Substitutions in a nanobody against Snas_3208

The target was the UPF0225 protein Snas_3208 from Actinomycetes.

Target sequence: MSPALTDCPCGSGDGFDACCGRLHAGGNAATAEALMRSRYSAFATGDAAYLLRTWHASTRPRRLDLDAATTWTRLEIVAVSEGSLFHREGTVTFAAHHVRGGRVGVQRETSRFVREADQWFYVDGVG

Starting nanobody, numbered sequentially along the chain: QVQLVESGGGLVQAGGSLRLSCAASGSVSGLAHTGWYRQAPGKQRELVAAIMHVFMMVYADSVKGRFTISRGNAKNTVYLQMNSLSVEDTAVYYCAARVGRTYPTIKNHGKFDYWGQGTQVTVSS

Computed backbone of the complex, before any changes:
Amino acid sequence: MSPALTDCPCGSGDGFDACCGRLHAGGNAATAEALMRSRYSAFATGDAAYLLRTWHASTRPRRLDLDAATTWTRLEIVAVSEGSLFHREGTVTFAAHHVRGGRVGVQRETSRFVREADQWFYVDGVG
Amino acid sequence: QVQLVESGGGLVQAGGSLRLSCAASGSVSGLAHTGWYRQAPGKQRELVAAIMHVFMMVYADSVKGRFTISRGNAKNTVYLQMNSLSVEDTAVYYCAARVGRTYPTIKNHGKFDYWGQGTQVTVSS
Repeated sequence: MSPALTDCPCGSGDGFDACCGRLHAGGNAATAEALMRSRYSAFATGDAAYLLRTWHASTRPRRLDLDAATTWTRLEIVAVSEGSLFHREGTVTFAAHHVRGGRVGVQRETSRFVREADQWFYVDGVG
Repeated sequence: QVQLVESGGGLVQAGGSLRLSCAASGSVSGLAHTGWYRQAPGKQRELVAAIMHVFMMVYADSVKGRFTISRGNAKNTVYLQMNSLSVEDTAVYYCAARVGRTYPTIKNHGKFDYWGQGTQVTVSS
């Protein structure tokens, strides 16, 4: 039972159940960064339903086909702009490391988030 | 408004590797969907790889496990790392980009808004 008994994939240093797992189970992310980490963990564990319900309706894809051949190995949060309990928007800049076909890679994005009805949603990448 | 310039093509022996780069310039804010296509002589242009979302990359079956697409946000650059090349990979490779929220699929070859001029990749046996 890897996720229930191990460190959270997002790299927070907390166990999965106390970190991203709480949000996957129905908790609300308090900040844009918390949502970003939980969505990374959902990509890492293949939870397409969580990804779709936390995707803003204006940009949500009709379906997700997650790539099982990609193993996400590390999330690095580079910068955060706004995204606190007192904001309605925020961005998170990150680097996500992966292995695919025995090759290492890094994906980078500045992701944009909005808060509506006290819930944070991922909107799109802006940089 | 957006210009795409490919580089990194050339001649390589079978089993070898190449890294293609696509540099975007112009009004590149919101450049969210990028892909690589290729066209061999006498064949239709086909999708090779695309970034549908930063965590979701799509690959044609013929290149799975051998090619990797990636994006560096700070450089407005998309890369295609091509390993274990074979003569069947010989083609002109085109970078393509889309601004906006509609995601391409493997079957929607013409959904991209901008295209590069292409770079030749030739794999010798």

All structures and effects on binding here were a model's predictions, presumably reasonable but never measured.

The first mutant changed H to S at position 53, V to E at 54 and M to S at 57, and its predicted binding was worse than the starting design's. In the binder's CDR2, H53 had touched target F43, W55 and Y122, hydrogen-bonding to Y122. V54 had rested against target F94, Q107 and E109, and M57 against target W72 and Q107. No reliable pose emerged, but small or charged replacements probably suited this aromatic surface poorly.

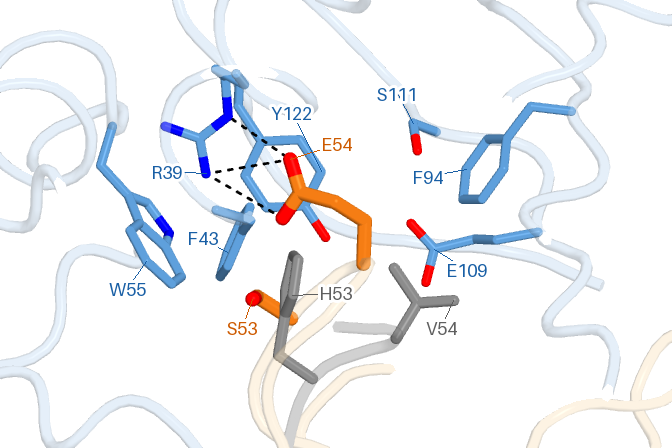
V to E at 54 and H to S at 53 near target F43, W55, F94 and E109, with old side chains gray, new ones orange and target residues blue. These views use one predicted model apiece and draw its polar contacts as dashes; a bond that most other predictions lack is treated as absent in the text.

With F to R at position 55 and R to Q at 101, the binder was expected to bind less strongly than the start. Its F55 had nestled among target M36, Y40, F43, W72, F94 and A96, while R101 in CDR3 only grazed target S58 and T59. Putting a charge into that hydrophobic pocket was the likelier cost.

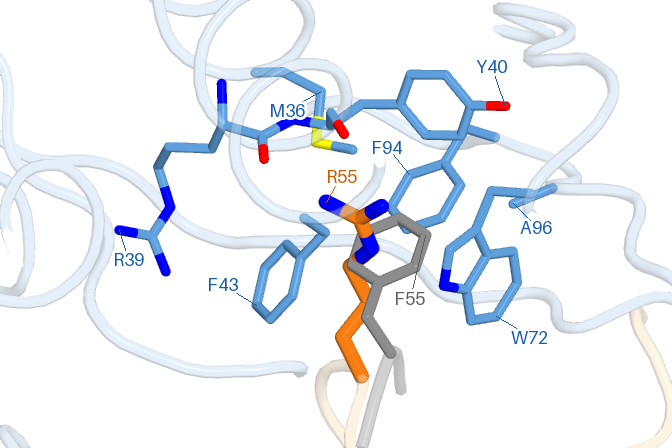
F to R at 55, overlaid on the earlier pose, among target M36, Y40, W72 and F94.

The mutant with V to E at position 54 and M to S at 57 was predicted to bind less tightly than the start. Keeping the binder's H53 therefore did not rescue this pair. Glutamate may have been repelled by target E109, and serine offered little to cover target W72.

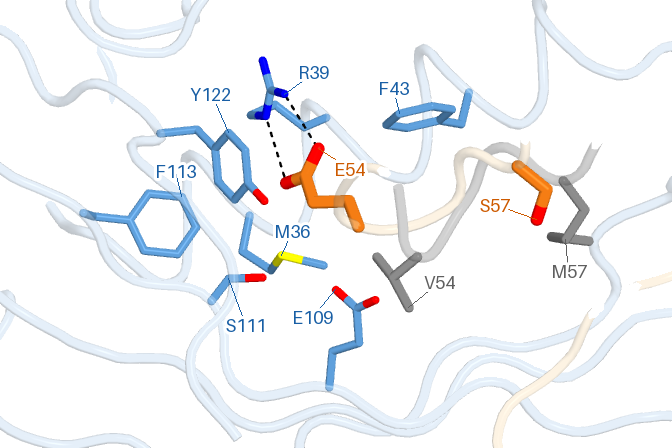
V to E at 54 and M to S at 57, with target R39, F43 and E109.

With H to S at position 53, V to E at 54 and R to P at 101, the modelled binder plausibly bound worse than the start. The loss of its H53 ring, an acid near target E109 and a stiffer CDR3 could each have contributed.

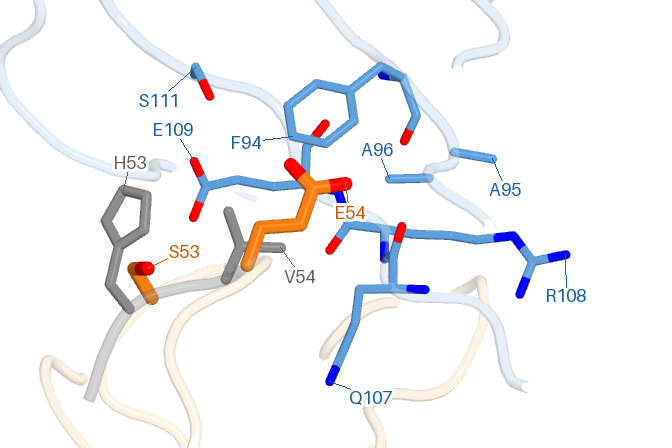
V to E at 54 and H to S at 53, overlaid on the earlier pose, near target F94, Q107 and E109.

Computed binding after H to A at position 53 and M to N at 56 was poorer than the start's. The binder's M56 had lain against target F43 and L64, a greasy patch ill suited to asparagine, and alanine could not hydrogen-bond to target Y122 as histidine had.

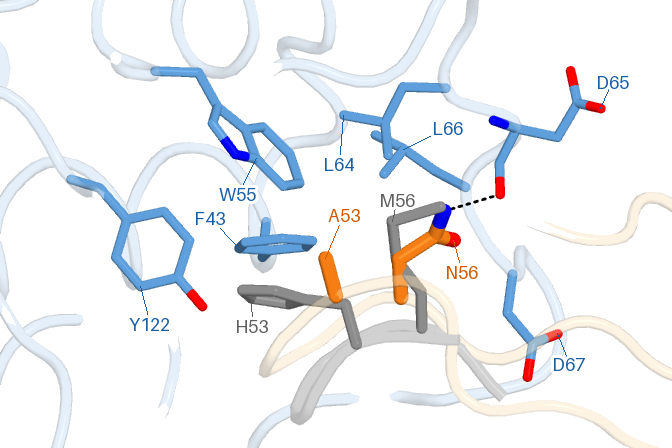
H to A at 53 and M to N at 56 near target F43, L64 and Y122.

Changing M to E at position 56 and Y to A at 103 was expected to weaken binding relative to the start. In CDR3, Y103 had leaned on target W55 and P61. Alanine presumably gave up that packing, while glutamate brought charge toward target F43 and L64.

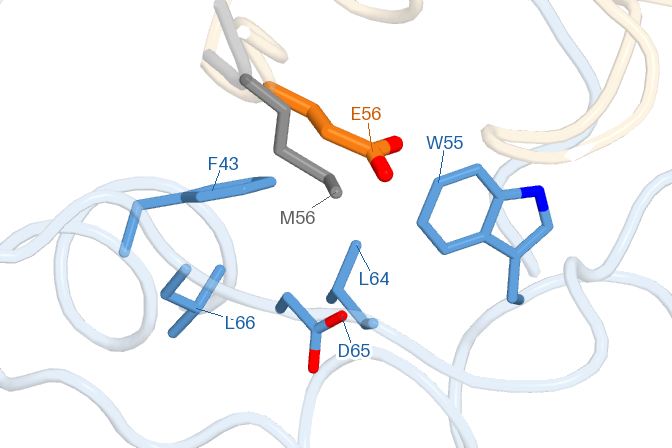
M to E at 56 near target F43 and L64.

A mutant with M to L at position 56, R to P at 101 and Y to F at 103 was predicted to hold the target less tightly than the start. Leucine and phenylalanine preserved hydrophobic character, so the old contacts offered no clear explanation. Side-chain shape or proline's backbone constraint may have mattered.

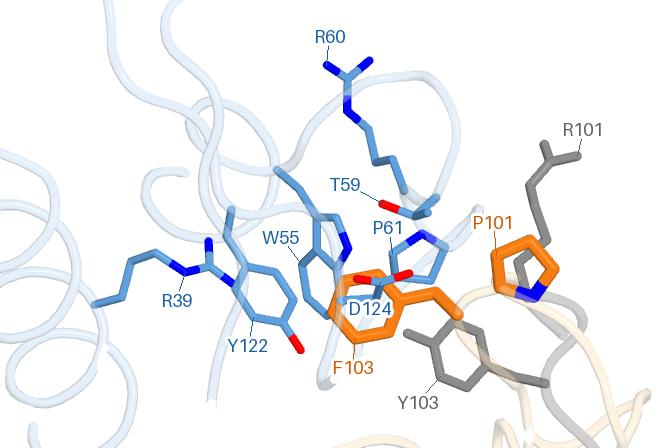
Y to F at 103 and R to P at 101, overlaid on the earlier pose, near target W55, T59 and P61.

With Y to E at position 59, R to S at 101 and T to A at 105, the modelled binder plausibly bound better than the start. Its Y59 had simply rested on target R100, whereas E59 formed a salt bridge with it, and M57 gained packing and a backbone hydrogen bond to the same arginine. The binder's S101 settled against target T59, while position 105 had no lasting contact before or after. Charge pairing was an appealing explanation, though no substitution was tested alone. All three were carried forward in the best design so far.

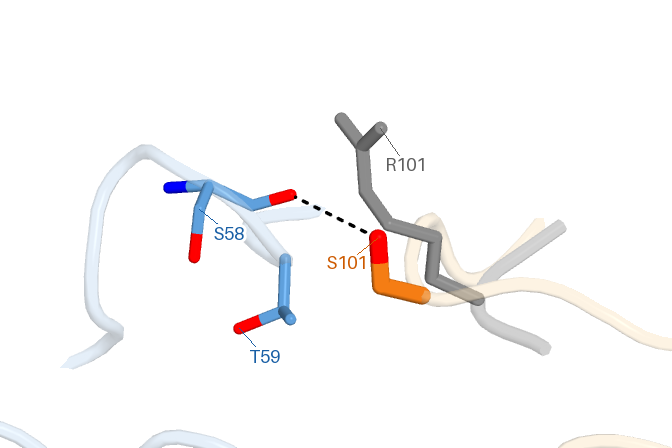
R to S at 101 beside target S58 and T59.

Predicted binding after F to N at position 55 and I to V at 106 was far worse than that of the best design so far. The binder's I106 had made no steady contact, which pointed toward position 55. A small, polar asparagine probably could not fill the pocket around target Y40, W72 and F94.

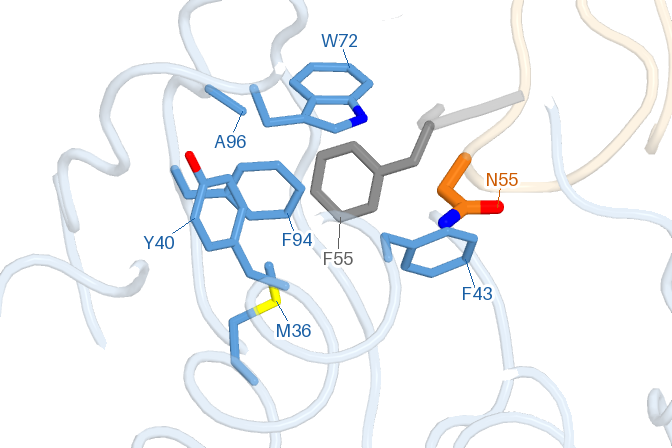
F to N at 55, overlaid on the earlier pose, among target Y40, F43, W72 and F94.

Given M to I at position 56, T to I at 102 and Y to L at 103, the binder was expected to bind much less strongly. Its Y103 now donated or accepted a hydrogen bond with target Y122, which a leucine side chain could not do. Branched isoleucine at 56 may also have fitted poorly against target F43 and L64. The binder's T102 had no stable contact to lose.

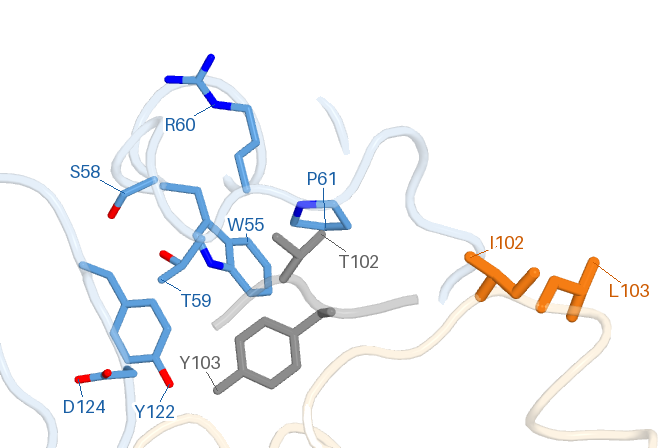
Y to L at 103 and T to I at 102, overlaid on the earlier pose, near target T59 and Y122.

The mutant with V to L at position 54, M to T at 57 and Y to S at 103 was predicted to bind far less tightly. Leucine may have crowded target F94, threonine lacked methionine's reach across target W72, R100 and Q107, and serine was probably too short to meet target Y122.

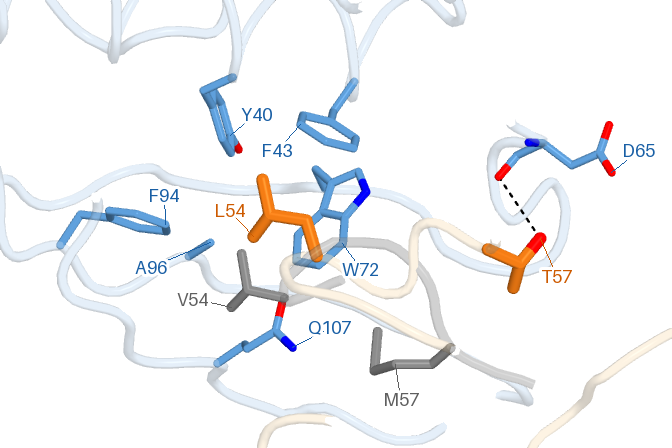
V to L at 54 and M to T at 57 near target W72, F94 and Q107.

With M to T at position 57 and E back to Y at 59, the modelled binder plausibly bound much worse. Both positions had engaged target R100. Tyrosine removed the charge needed for the salt bridge, and threonine likely weakened the packing beside it.

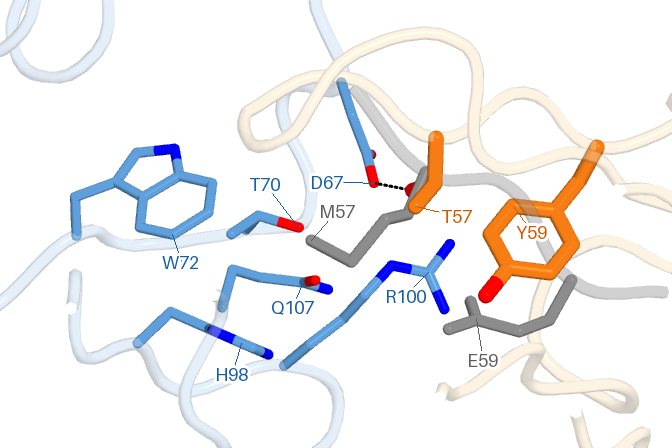
M to T at 57 and E to Y at 59 near target W72 and R100.

Computed binding after M to T at position 57 and Y to S at 103 fell far below that of the best design so far. This pair was thus damaging even without leucine at 54, perhaps because the shorter side chains withdrew from target W72, R100 and Y122.

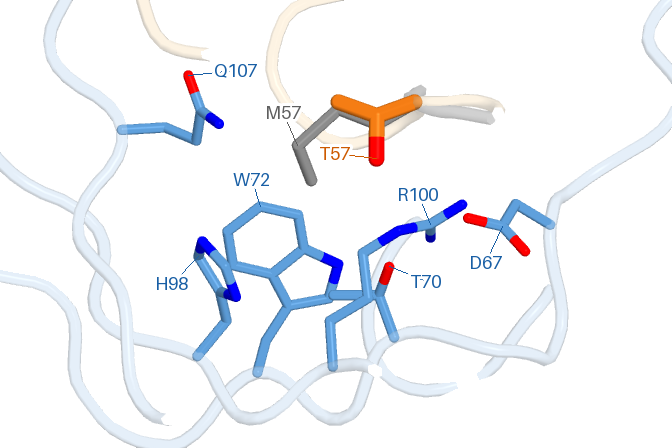
M to T at 57, overlaid on the earlier pose, near target W72, R100 and Q107.

Changing F to W at position 55 and M to E at 57 was expected to make binding weaker. Tryptophan remained aromatic but may have been too bulky for phenylalanine's pocket. Glutamate, despite the nearby target R100, was probably a poor substitute for methionine against target W72.

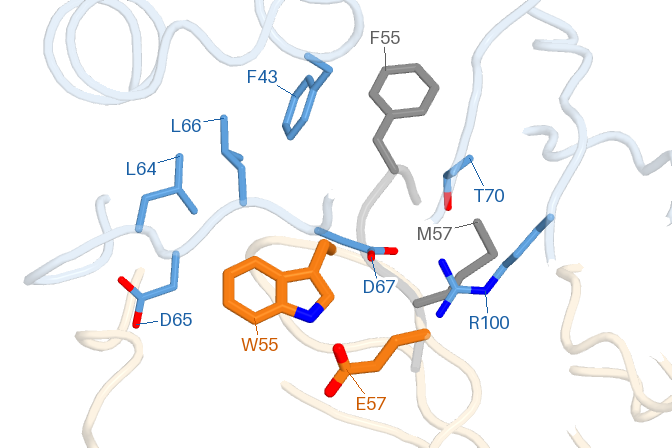
F to W at 55 and M to E at 57, overlaid on the earlier pose, with target F43, L64 and R100.

The mutant with M to Y at position 57, E to D at 59 and Y to V at 103 was predicted to bind much less tightly. Aspartate kept the charge but had less reach toward target R100, a rigid ring may not have fitted beside target W72, and valine's side chain could not hydrogen-bond to target Y122.

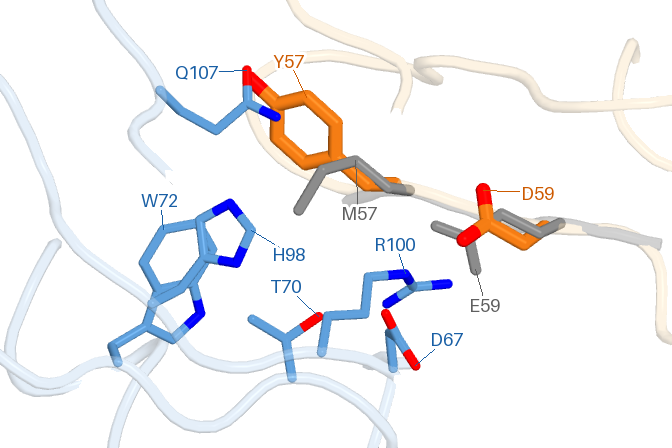
M to Y at 57 and E to D at 59, overlaid on the earlier pose, near target W72, H98 and R100.

With G to R at position 30 and T to R at 102, the modelled binder plausibly bound far better than the best design so far. Neither position had held a steady contact. Now R30 in CDR1 formed a salt bridge with target D124, while R102 in CDR3 hydrogen-bonded to the backbone of target A57 and R60 and lay against target T59. The binder's Y103 also gained a backbone-to-backbone hydrogen bond with target T59 and packing against target T59 and Y122. The long arginines seemingly widened the interface enough to outweigh the closeness of R102 to the like-charged target R62. Both were carried forward.

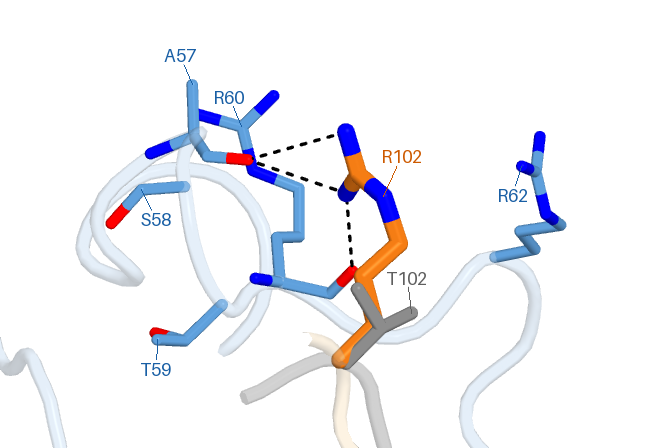
T to R at 102 near target A57, T59, R60 and R62.

Predicted binding after I to W at position 51, V to T at 54 and F to Y at 55 was far worse than that of the new best design. The binder's I51 had only brushed target Q107, so tryptophan may have disturbed CDR2 itself. The other substitutions brought hydroxyl groups toward the hydrophobic surface around target F94, where burying them could be costly.

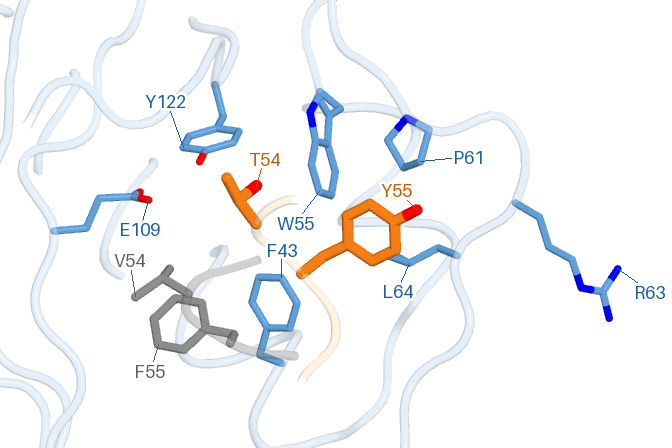
F to Y at 55 and V to T at 54, overlaid on the earlier pose, with target F43, W55 and E109.

Given S to M at position 101 and R to L at 102, the binder was expected to bind much less strongly. Leucine's side chain could not replace arginine's hydrogen bonding to the backbone of target A57 and R60. The binder's S101 had by now only skimmed target S58 and T59, and methionine may have crowded that loop.

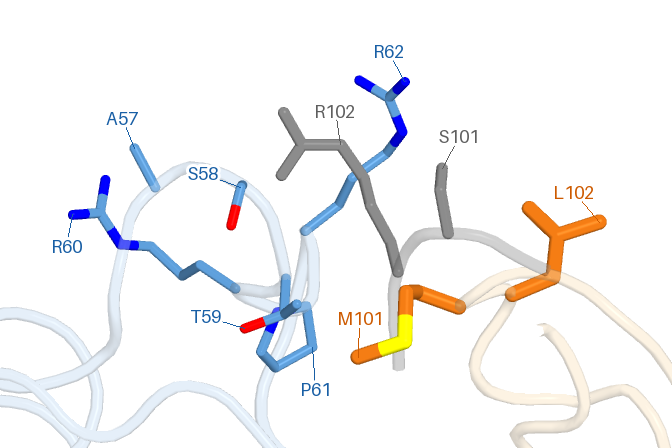
R to L at 102 and S to M at 101, overlaid on the earlier pose, along target A57 to R62.

The best design overall carried G to R at position 30, Y to E at 59, R to S at 101, T to R at 102 and T to A at 105. It was predicted to bind far better than the start, with moderate confidence in its interface.

Final sequence: QVQLVESGGGLVQAGGSLRLSCAASGSVSRLAHTGWYRQAPGKQRELVAAIMHVFMMVEADSVKGRFTISRGNAKNTVYLQMNSLSVEDTAVYYCAARVGSRYPAIKNHGKFDYWGQGTQVTVSS

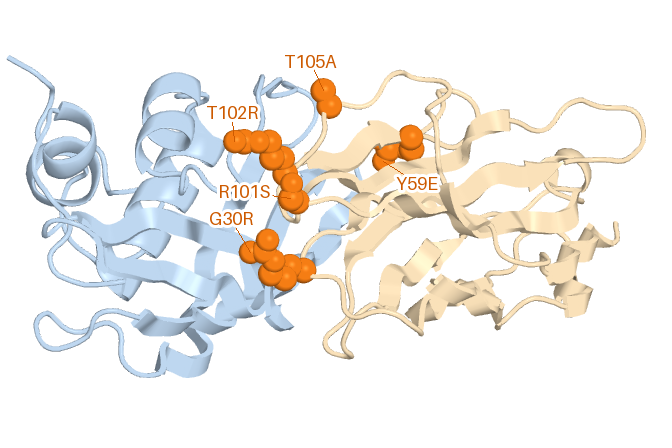
The whole final complex, with the target pale blue, the binder pale orange and side chains that differ from the start as orange spheres.

Against this target, the predictions favored a largely hydrophobic CDR2 core: phenylalanine at 55 in the aromatic pocket, histidine at 53 against target W55 and Y122, compact valine at 54, and flexible methionines at 56 and 57. Framework residues I69 and R71 supported it through backbone hydrogen bonds with target Q107. Around the core, they favored glutamate at 59 for target R100, arginine at 30 for target D124, small serine at 101 and arginine at 102 along the target's A57 to R60 loop, and tyrosine at 103 for packing and hydrogen bonding with target Y122.

They disfavored mutants that put charged or small polar side chains into the core, reshaped its hydrophobic residues, or replaced the binder's R102 or Y103. Because substitutions always came in groups, and the weaker mutants gave no trustworthy pose, each preference at a single position remained an inference. The designs that fared best left the core intact and added complementary charges and hydrogen bonds at its rim.